# Questions at the Edge of a Strand: A Nanobody Against Translation Initiation Factor 6

One histidine gives this site its character. It sits on a short strand of the target, between a valine and an arginine, and offers a binder both a ring to rest against and a polar partner. The target is translation initiation factor 6 from a Thermoplasmata archaeon, and the binder is a nanobody. Structures and outcomes alike are computed, drawn from a model's own view of the interface; nothing here is measured.

Target sequence: MPVGRALFGGSPYLGVHLRATDSAAILPPSTPAALQHEVERLLGVRAHRTTVCDSELVGPLLAMNSNGAVVGDTIDVVERAVLERIVPVVVIRARQNALGNNLLANDHGALAHPELSDVAIGKIAEALGVPVHRGTLGGLGTVGMAGLATNRGVVVHPKATEHEVAFAGEVLGVPVHRSTANFGVPVVGACAIANSRAFITGRPTTPVEISHLQEGLAIFD

Starting nanobody sequence: EVQLVESGGGLVQPGGSLRLSCAASGRFFRAFALAWFRQAPGQEREFVAGISTLRDSTLYADSVRGRFTNSRDNSKNTLYLQMNSLRAEDTAVYYCAAAYSIELSGLPDESSFSYWGQGTLVTVSS

Predicted starting complex, target first:
């Protein structure tokens, strides 16, 4: 079954602590071994343990796809070395330095926080190897938490407008669906991690929400 | 390392057609916004046609709209400019330009682009 439910140390906000792609998962050092095994088993990738910018909140601080990773300028050499074993790492200097909050990316494109500068957008596009366009989801500029993207589908904030949904689909190159997770939480990217093979969502996620996530992420057995 | 190389320039009679190509090297051609500029002798470079990373986001200068067609082939890392109904005032050196993910709104000037080819000469003459 390519669906999991979990907690990170009692927290249902898996996307705040973890980051995953089709090639790797990035977990903070405090991640329980059982959760690491579940991530590796379900998503079919190796997990790598590191902080990002001296924080265990990997999700908000790291944006990553199969081509590259972008992080803020407080990344240290040890953290960078772990990530560099997977993909090239580019450091972005921006006021909006929580790059994982501010980017929603796959291998086709990326949505970016509207307040990121043109210089930052260009560097992110070069790093991730995909077009990057500013947008919102449900009116939120923190698109990396307001949405959850894979190379097969995207799930976004339930208050995303038709324009936001259409634009996200155009940029990310995959179908877009609206849903909640964790029993009504609208920022689905904070609730779950996913790749093309599977997703793992917070334990409070209801059976209806799981069905919506399966449809939206094109995760079928 | 991004490099852009134009080709396809030459001498053509008024009313004729010519197809320019711009071959790009580098890792992420899909991530480029791409444009053609041209420069007649003694003039500033002027925007001709642009194509964003989103396929249906094309932009043309008024002087070429309806006559020129800009297109990209991501599998060949190539930008094309099909020029039809050529006129003497189209005589110029044509340059290919690229930038990562800029928005092509309004008429972009040359400062919007980071990478440039060396140009190919188009001469429209009887």
């Amino acid at each position: 079954m390519p669906v999991g439910r979990a907690l990170f140390g009692g927290s249902p906000y898996l996307g705040v602590h973890l980051r995953a792609t089709d090639s790797a998962a990035i977990l903070p050092p405090s991640t329980p071994a059982a959760l690491q095994h579940e991530v590796e088993r379900l998503l079919g990738v190796r997990a790598h343990r590191t902080t990002v910018c001296d924080s265990e909140l990997v999700g908000p601080l790291l944006a990553m796809n199969s081509n590259g990773a972008v992080v803020g300028d407080t990344i240290d050499v040890v953290e960078r070395a772990v990530l560099e074993r997977i993909v090239p790492v580019v450091v972005i200097r921006a006021r909006q330095n929580a790059l994982g909050n501010n980017l929603l990316a796959n291998d086709h494109g990326a949505l970016a926080h509207p307040e990121l500068s043109d210089v930052a957008i260009g560097k992110i596009a070069e790093a991730l190897g995909v077009p990057v366009h500013r947008g919102t989801l449900g009116g939120l500029g923190t698109v990396g938490m307001a949405g959850l993207a894979t190379n097969r589908g995207v799930v976004v904030h339930p208050k995303a407008t038709e324009h936001e949904v259409a634009f996200a689909g155009e940029v990310l190159g995959v179908p877009v669906h609206r849903s909640t997770a964790n029993f009504g939480v609208p920022v689905v990217g904070a609730c779950a991690i996913a790749n093309s093979r599977a997703f793992i969502t917070g334990r409070p996620t209801t059976p209806v929400e799981i069905s919506h996530l399966q449809e939206g992420l094109a995760i079928f057995d | 390392e991004v490099q852009l190389v134009e080709s396809g320039g030459g001498l053509v009679q008024p009313g004729g057609s010519l197809r320019l190509s711009c071959a790009a090297s580098g890792r992420f051609f899909r991530a480029f916004a791409l444009a053609w500029f041209r420069q007649a002798p003694g003039q500033e470079r002027e925007f001709v046609a642009g194509i964003s990373t989103l396929r249906d986001s094309t932009l043309y200068a008024d002087s070429v709209r309806g006559r020129f067609t800009n297109s990209r082939d991501n599998s060949k890392n190539t930008l094309y400019l099909q020029m039809n109904s050529l006129r003497a005032e189209d005589t110029a050196v044509y340059y290919c330009a690229a930038a990562y993910s800029i928005e092509l709104s309004g008429l972009p000037d040359e400062s919007s682009f980071s990478y440039w080819g060396q140009g190919t000469l188009v001469t429209v003459s009887s």

Residues are numbered sequentially along each chain, not by an antibody scheme. The histidine is the target's His133. Around it lie the loop Gly129 to Pro131, a helix carrying Gly122, Ala125 and Glu126, and a second helix carrying Glu170 and Val171.

The starting nanobody reaches this surface with three loops. From CDR1, Phe28 covers Asn67, Glu126 and Gly129, Arg30 hydrogen-bonds to the backbone of His108, and Ala31 touches Val130. From CDR2, Thr53 meets Pro131 and His133, while Leu54 lies on His133, Glu170 and Val171. From CDR3, Tyr100 covers Gly122, Ala125 and Glu126.

Each mutant below is made from the parent sequence, meaning the best design so far.

## 1. Ser101Ile

If we introduce Ser101Ile into CDR3, should we expect the binder to improve? No, a decline is predicted, and the parent sequence stays as it was. Ser101 has no steady contact with the target, yet with Ile101 the model cannot settle on a placement for the side chain. Isoleucine is bulkier and has lost serine's hydroxyl, which may suit this spot poorly, but the contacts alone do not explain the result.

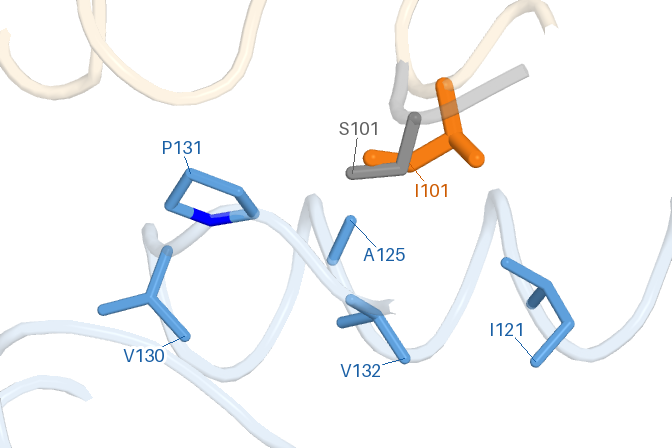
Ser101Ile in close-up, with the old side chain gray, the new one orange, and the target's Ile121, Ala125, Val130, Pro131 and Val132 blue. In every panel, a dashed line is a polar contact in that particular model; the text counts only contacts that most of the models share.

## 2. Thr53Ser

Does Thr53Ser, in CDR2, make the binder–target association less stable? Yes, it is predicted to become less stable, so Thr53 is kept. In the parent sequence, Thr53 rests against the target's Pro131 and hydrogen-bonds to His133. Ser53 keeps the hydroxyl but has no reliably predicted position. The likely cost is size: serine is smaller and has less to lay against Pro131.

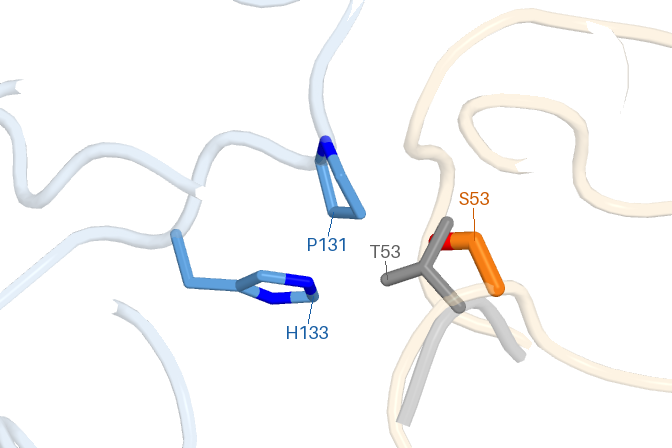
Thr53Ser in close-up, with the target's Pro131 and His133.

## 3. Tyr100Pro with Asp109Ser

Where does the mutant carrying Tyr100Pro and Asp109Ser, both in CDR3, land relative to the parent sequence? Above it, by prediction, and both changes are carried forward. Pro100 touches only Gly122, where Tyr100 also covered Ala125 and Glu126. Position 109 has no steady target contact before or after. Elsewhere, the binder's Tyr115 now packs against Glu126 and hydrogen-bonds to it, as does the backbone of the binder's Glu1. Those gains may offset the lost tyrosine contacts, but the two changes cannot be credited separately.

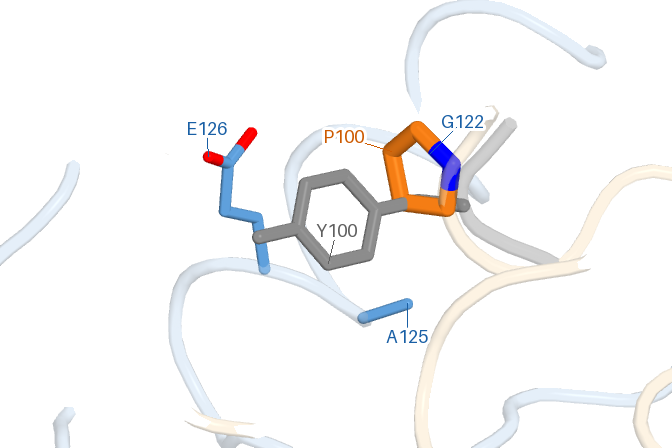
Tyr100Pro in close-up, with the target's Gly122, Ala125 and Glu126.

## 4. Arg30Leu

Suppose someone swaps in Arg30Leu, in CDR1. Would that be an upgrade for binding? No, it is predicted to be a large downgrade, and Arg30 remains. The arginine side chain hydrogen-bonds to the backbone of the target's His108. Leu30 gets no dependable placement from the model. Leucine has neither charge nor hydrogen-bonding groups in its side chain, so it cannot replace that bond, which probably accounts for much of the loss.

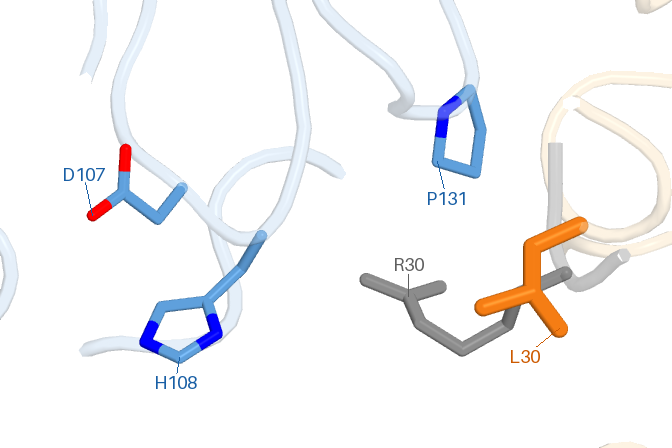
Arg30Leu in close-up, with the target's Asp107, His108 and Pro131.

## 5. Ser52Gly, Pro100Trp and Gly106Arg

Do Ser52Gly in CDR2 and Pro100Trp and Gly106Arg in CDR3 together improve binding to the target? Yes, they are predicted to, and all three join the parent sequence. Trp100 spreads over Gly122, Ala125 and Glu126, where Pro100 met only Gly122. Positions 52 and 106 have no steady target contact in either version. Ala31 also gains Pro131, while the hydrogen bonds from Glu1 and Tyr115 to Glu126 disappear, as does Ser101's packing on Val132. A broad aromatic ring plausibly helps at position 100, but no mutant here tests it alone.

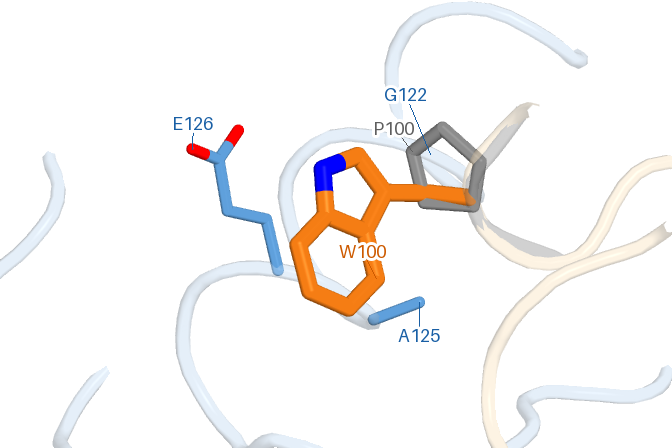
Pro100Trp in close-up, with the target's Gly122, Ala125 and Glu126.

## 6. Ala33Thr

What happens to affinity for the target when Ala33Thr is introduced into CDR1? It is predicted to rise, and Thr33 is carried forward. Yet neither Ala33 nor Thr33 makes a steady contact with the target. The change adds a hydroxyl and a little bulk away from the interface, so any benefit would have to be indirect. The contacts do not say how it arises.

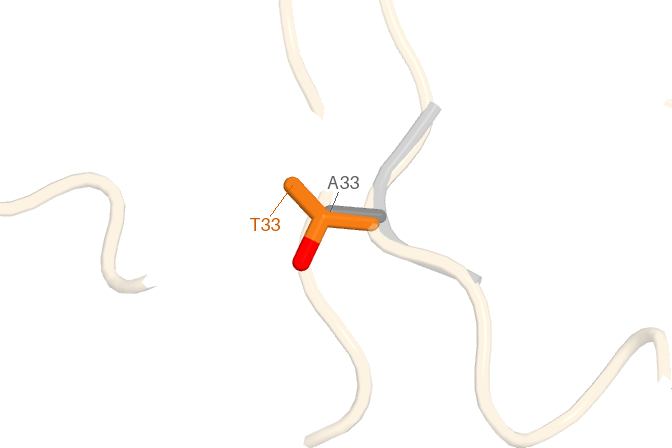
Ala33Thr in close-up, with no target residue near enough to be drawn.

## 7. Ala31Asn with Thr53Asp

If we introduce Ala31Asn in CDR1 and Thr53Asp in CDR2, should we expect the binder to improve? No, a large decline is predicted, and neither change is kept. Ala31 sits on the target's Val130 and Pro131; Thr53 touches Pro131 and hydrogen-bonds to His133. Neither replacement is placed with any certainty. Asn31 puts a polar group where a small nonpolar one met nonpolar neighbors, a plausible handicap, but the pair cannot be untangled.

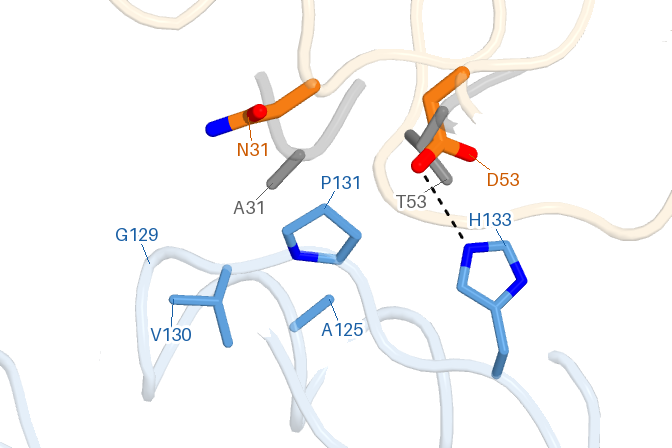
Ala31Asn and Thr53Asp in close-up, with the target's Ala125, Gly129, Val130, Pro131 and His133.

## 8. Phe28Trp

Does Phe28Trp, in CDR1, make the binder–target association less stable? Yes, less stable by prediction, so Phe28 stays. In the current parent sequence, Phe28 lies against the target's Asn67 and Gly129, and Trp28 touches the same two residues. The list of contacts therefore does not explain the drop. Tryptophan is larger than phenylalanine and may simply fit less comfortably here.

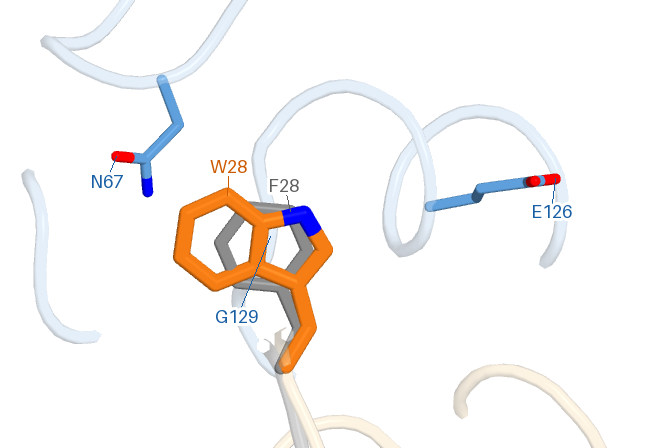
Phe28Trp in close-up, with the target's Asn67, Glu126 and Gly129.

## 9. Phe28Thr with Thr53Gln

Where does the mutant with Phe28Thr in CDR1 and Thr53Gln in CDR2 land relative to the parent sequence? Far below it, by prediction, and both changes are dropped. Phe28 was covering Asn67 and Gly129, while Thr53 was touching Pro131 and hydrogen-bonding to His133. The model is unsure where either new side chain goes. Threonine lacks the aromatic ring that covered the first patch, which likely hurts, though the share owed to Gln53 remains unknown.

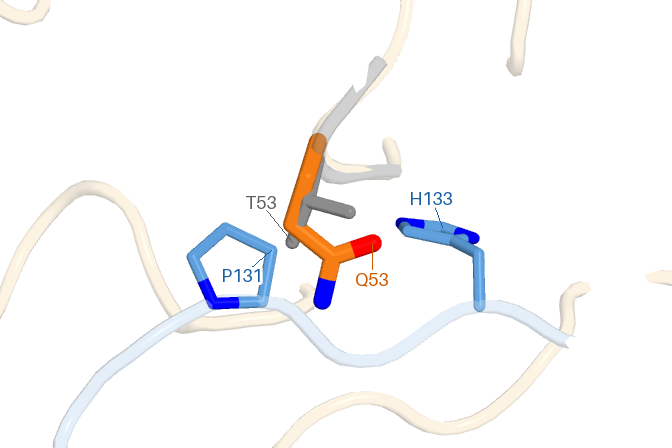
Thr53Gln in close-up, with the target's Pro131 and His133.

## 10. Ser114Ala

Suppose someone swaps in Ser114Ala, in CDR3. Would that be an upgrade for binding? No, it is predicted to be more of a wash, and the parent sequence keeps Ser114. Neither serine nor alanine has a steady contact with the target at this position. Removing one small hydroxyl away from the interface would be expected to matter little, and the prediction agrees.

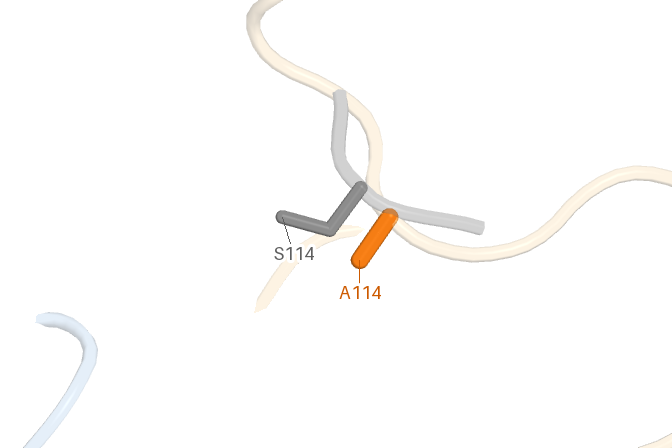
Ser114Ala in close-up, with no target residue near enough to be drawn.

## 11. Trp100Lys

Does Trp100Lys, in CDR3, improve binding to the target? No, it is predicted to make binding much worse, and Trp100 is retained. In the parent sequence, Trp100 covers Gly122, Ala125 and Glu126 and also hydrogen-bonds to Glu126. Lys100 has a charge that could in principle attract Glu126, but the model finds no trustworthy position for it. Losing the broad aromatic surface probably costs more than the charge could return.

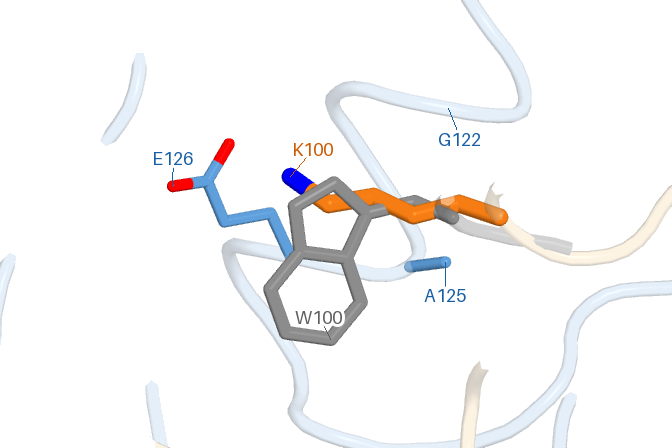
Trp100Lys in close-up, with the target's Gly122, Ala125 and Glu126.

## 12. Phe28Met

What happens to affinity for the target when Phe28Met is introduced into CDR1? It is predicted to fall sharply, and Phe28 stays. Met28 still touches Gly129 but loses Asn67. Arg30 picks up a hydrogen bond to the backbone of the target's Asp107, which evidently does not rescue the mutant. Methionine is nonpolar too, so greasiness alone seems insufficient; the missing aromatic ring is a reasonable suspect.

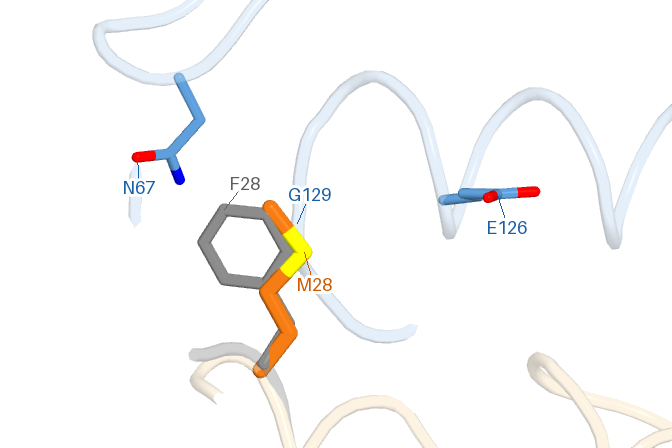
Phe28Met in close-up, with the target's Asn67, Glu126 and Gly129.

## 13. Phe28Gly

If we introduce Phe28Gly into CDR1, should we expect the binder to improve? No, a decline is predicted, and the parent sequence is unchanged. Glycine has no side chain to cover Asn67 and Gly129, so both contacts go. The binder's Arg27 gains a hydrogen bond to the backbone of Glu126, apparently too little to compensate. Curiously, the predicted loss is milder than with Met28, which kept a contact; the contacts do not explain that ordering.

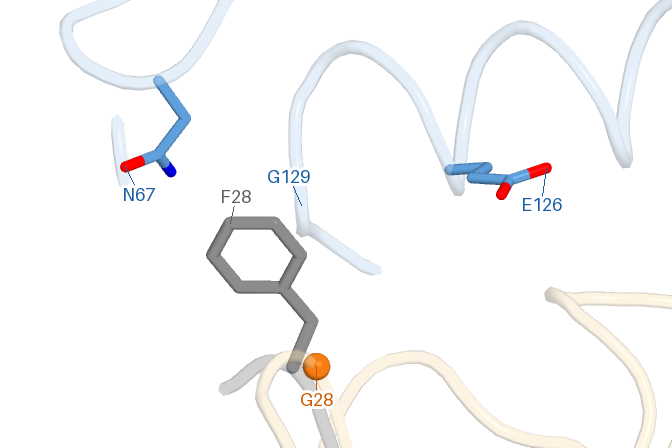
Phe28Gly in close-up, with the target's Asn67, Glu126 and Gly129.

## 14. Arg30Trp, Leu54Ile and Ser101Gly

Do Arg30Trp in CDR1, Leu54Ile in CDR2 and Ser101Gly in CDR3 together make the binder–target association less stable? Yes, much less stable by prediction, and none is kept. Arg30 was hydrogen-bonding to the backbone of His108, and Ser101 to that of Val132. Leu54 was resting on His133, Phe167, Glu170 and Val171. All three replacements lack a confident placement. Gly101 has no side chain to hydrogen-bond with, one likely loss among several that cannot be ranked.

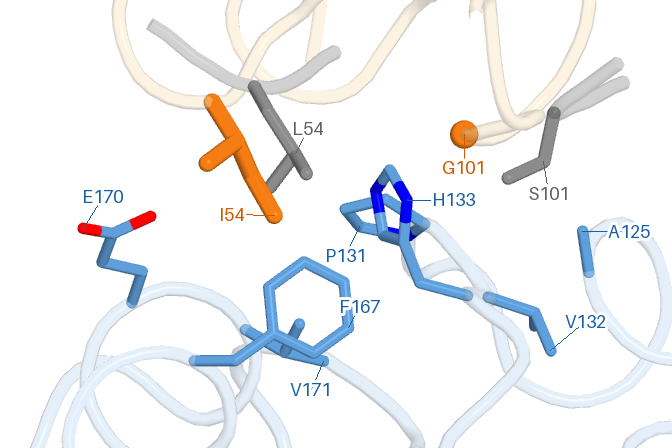
Leu54Ile and Ser101Gly in close-up, with the target's Ala125, Pro131, Val132, His133, Phe167, Glu170 and Val171.

## 15. Arg27His, Ser101Asp and Tyr115Leu

Where does the mutant with Arg27His in CDR1 and Ser101Asp and Tyr115Leu in CDR3 land relative to the parent sequence? Far below it, by prediction, so all three are discarded. Ser101 hydrogen-bonds to the backbone of Val132, while Arg27 and Tyr115 make only slight contact with Asn67 and Glu126. None of the new side chains is placed reliably. Asp101 brings a negative charge and more bulk than serine, a possible problem, but the blame cannot be divided.

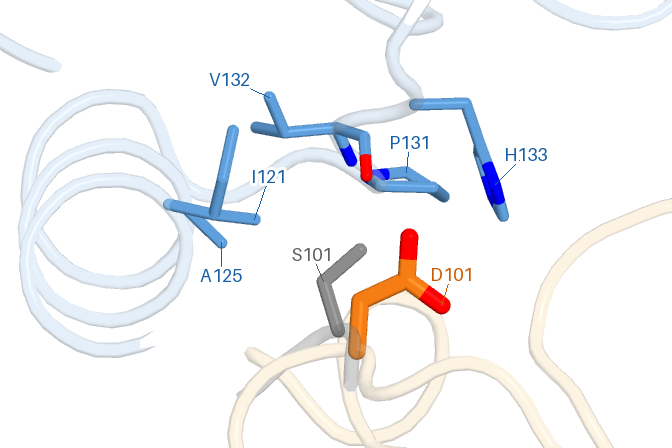
Ser101Asp in close-up, the variant laid onto the earlier design's pose, with the target's Ile121, Ala125, Pro131, Val132 and His133.

## 16. Glu103Trp

Suppose someone swaps in Glu103Trp, in CDR3. Would that be an upgrade for binding? No, a large downgrade is predicted, and Glu103 stays. Its negative charge forms a salt bridge with the target's positively charged Arg134. Trp103 is uncharged and cannot do so; it only grazes His133. The lost charge pairing is the likeliest reason for the fall.

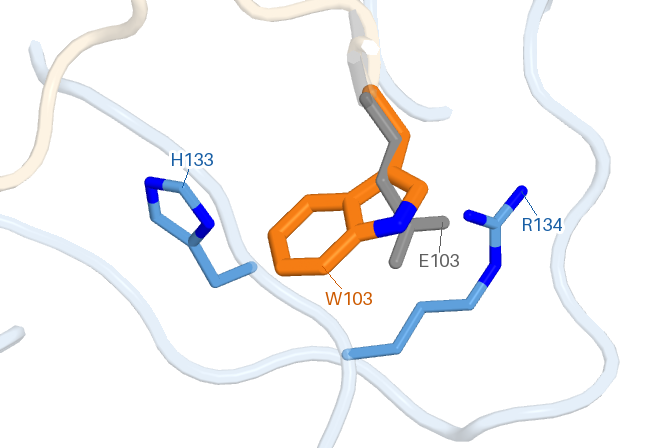
Glu103Trp in close-up, with the target's His133 and Arg134.

## 17. Thr53Asn

Does Thr53Asn, in CDR2, improve binding to the target? Yes, it is predicted to, and Asn53 enters the parent sequence. Both residues rest against Pro131 and hydrogen-bond to His133, so the contacts do not reveal the source of the gain. Asparagine is somewhat larger than threonine and still polar, which may let it serve both neighbors a little better.

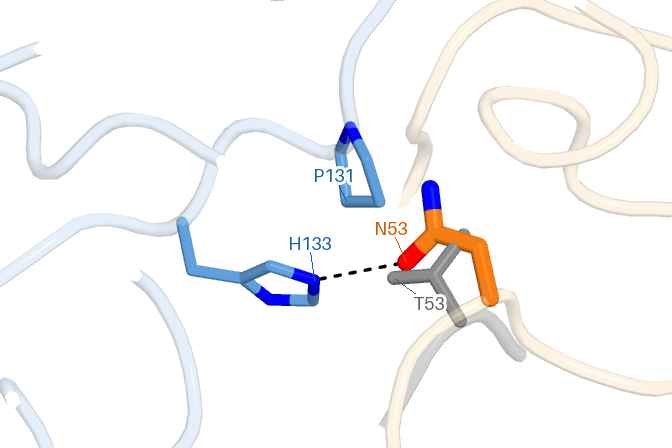
Thr53Asn in close-up, with the target's Pro131 and His133.

## The design that remains

The last mutant is the overall best, predicted to be far better than the starting nanobody. It differs from the start by Ala33Thr, Ser52Gly, Thr53Asn, Tyr100Trp, Gly106Arg and Asp109Ser.

Final nanobody sequence: EVQLVESGGGLVQPGGSLRLSCAASGRFFRAFTLAWFRQAPGQEREFVAGIGNLRDSTLYADSVRGRFTNSRDNSKNTLYLQMNSLRAEDTAVYYCAAAWSIELSRLPSESSFSYWGQGTLVTVSS

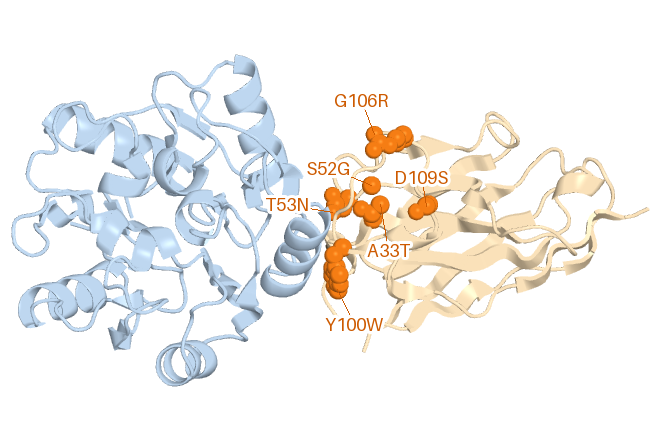
The whole final complex, with the target pale blue, the binder pale orange, and the side chains that differ from the start as orange spheres.

## What does this target want from a binder?

The predictions favor an aromatic side chain at position 100, over Gly122, Ala125 and Glu126. Tryptophan serves there in the final design, and lysine is a poor substitute. Proline was tolerated in one earlier combination, so the rule is not absolute.

At position 28, they favor phenylalanine against Asn67 and Gly129. Tryptophan, methionine and glycine all fare worse alone, and threonine does so in a pair.

Position 53 wants a polar side chain of moderate size that can meet both Pro131 and His133. Asparagine surpasses threonine, and serine falls short. Aspartate and glutamine appear only in failing pairs, so the case against them is weaker.

Charge matters in places. Arg30 reaches the backbone of His108, Glu103 pairs with Arg134, and in the final model Arg55 pairs with Glu170. Leucine at 30 and tryptophan at 103 are best avoided.

Keep serine at 101, where it can hydrogen-bond to the backbone of Val132; isoleucine is predicted to be worse, while glycine and aspartate were tested only in company. Keeping Ala31 and Leu54 on their nonpolar neighbors also looks prudent, though neither was tested alone.

Finally, positions without target contact are not all alike: Ala33Thr is predicted to help, while Ser114Ala hardly matters.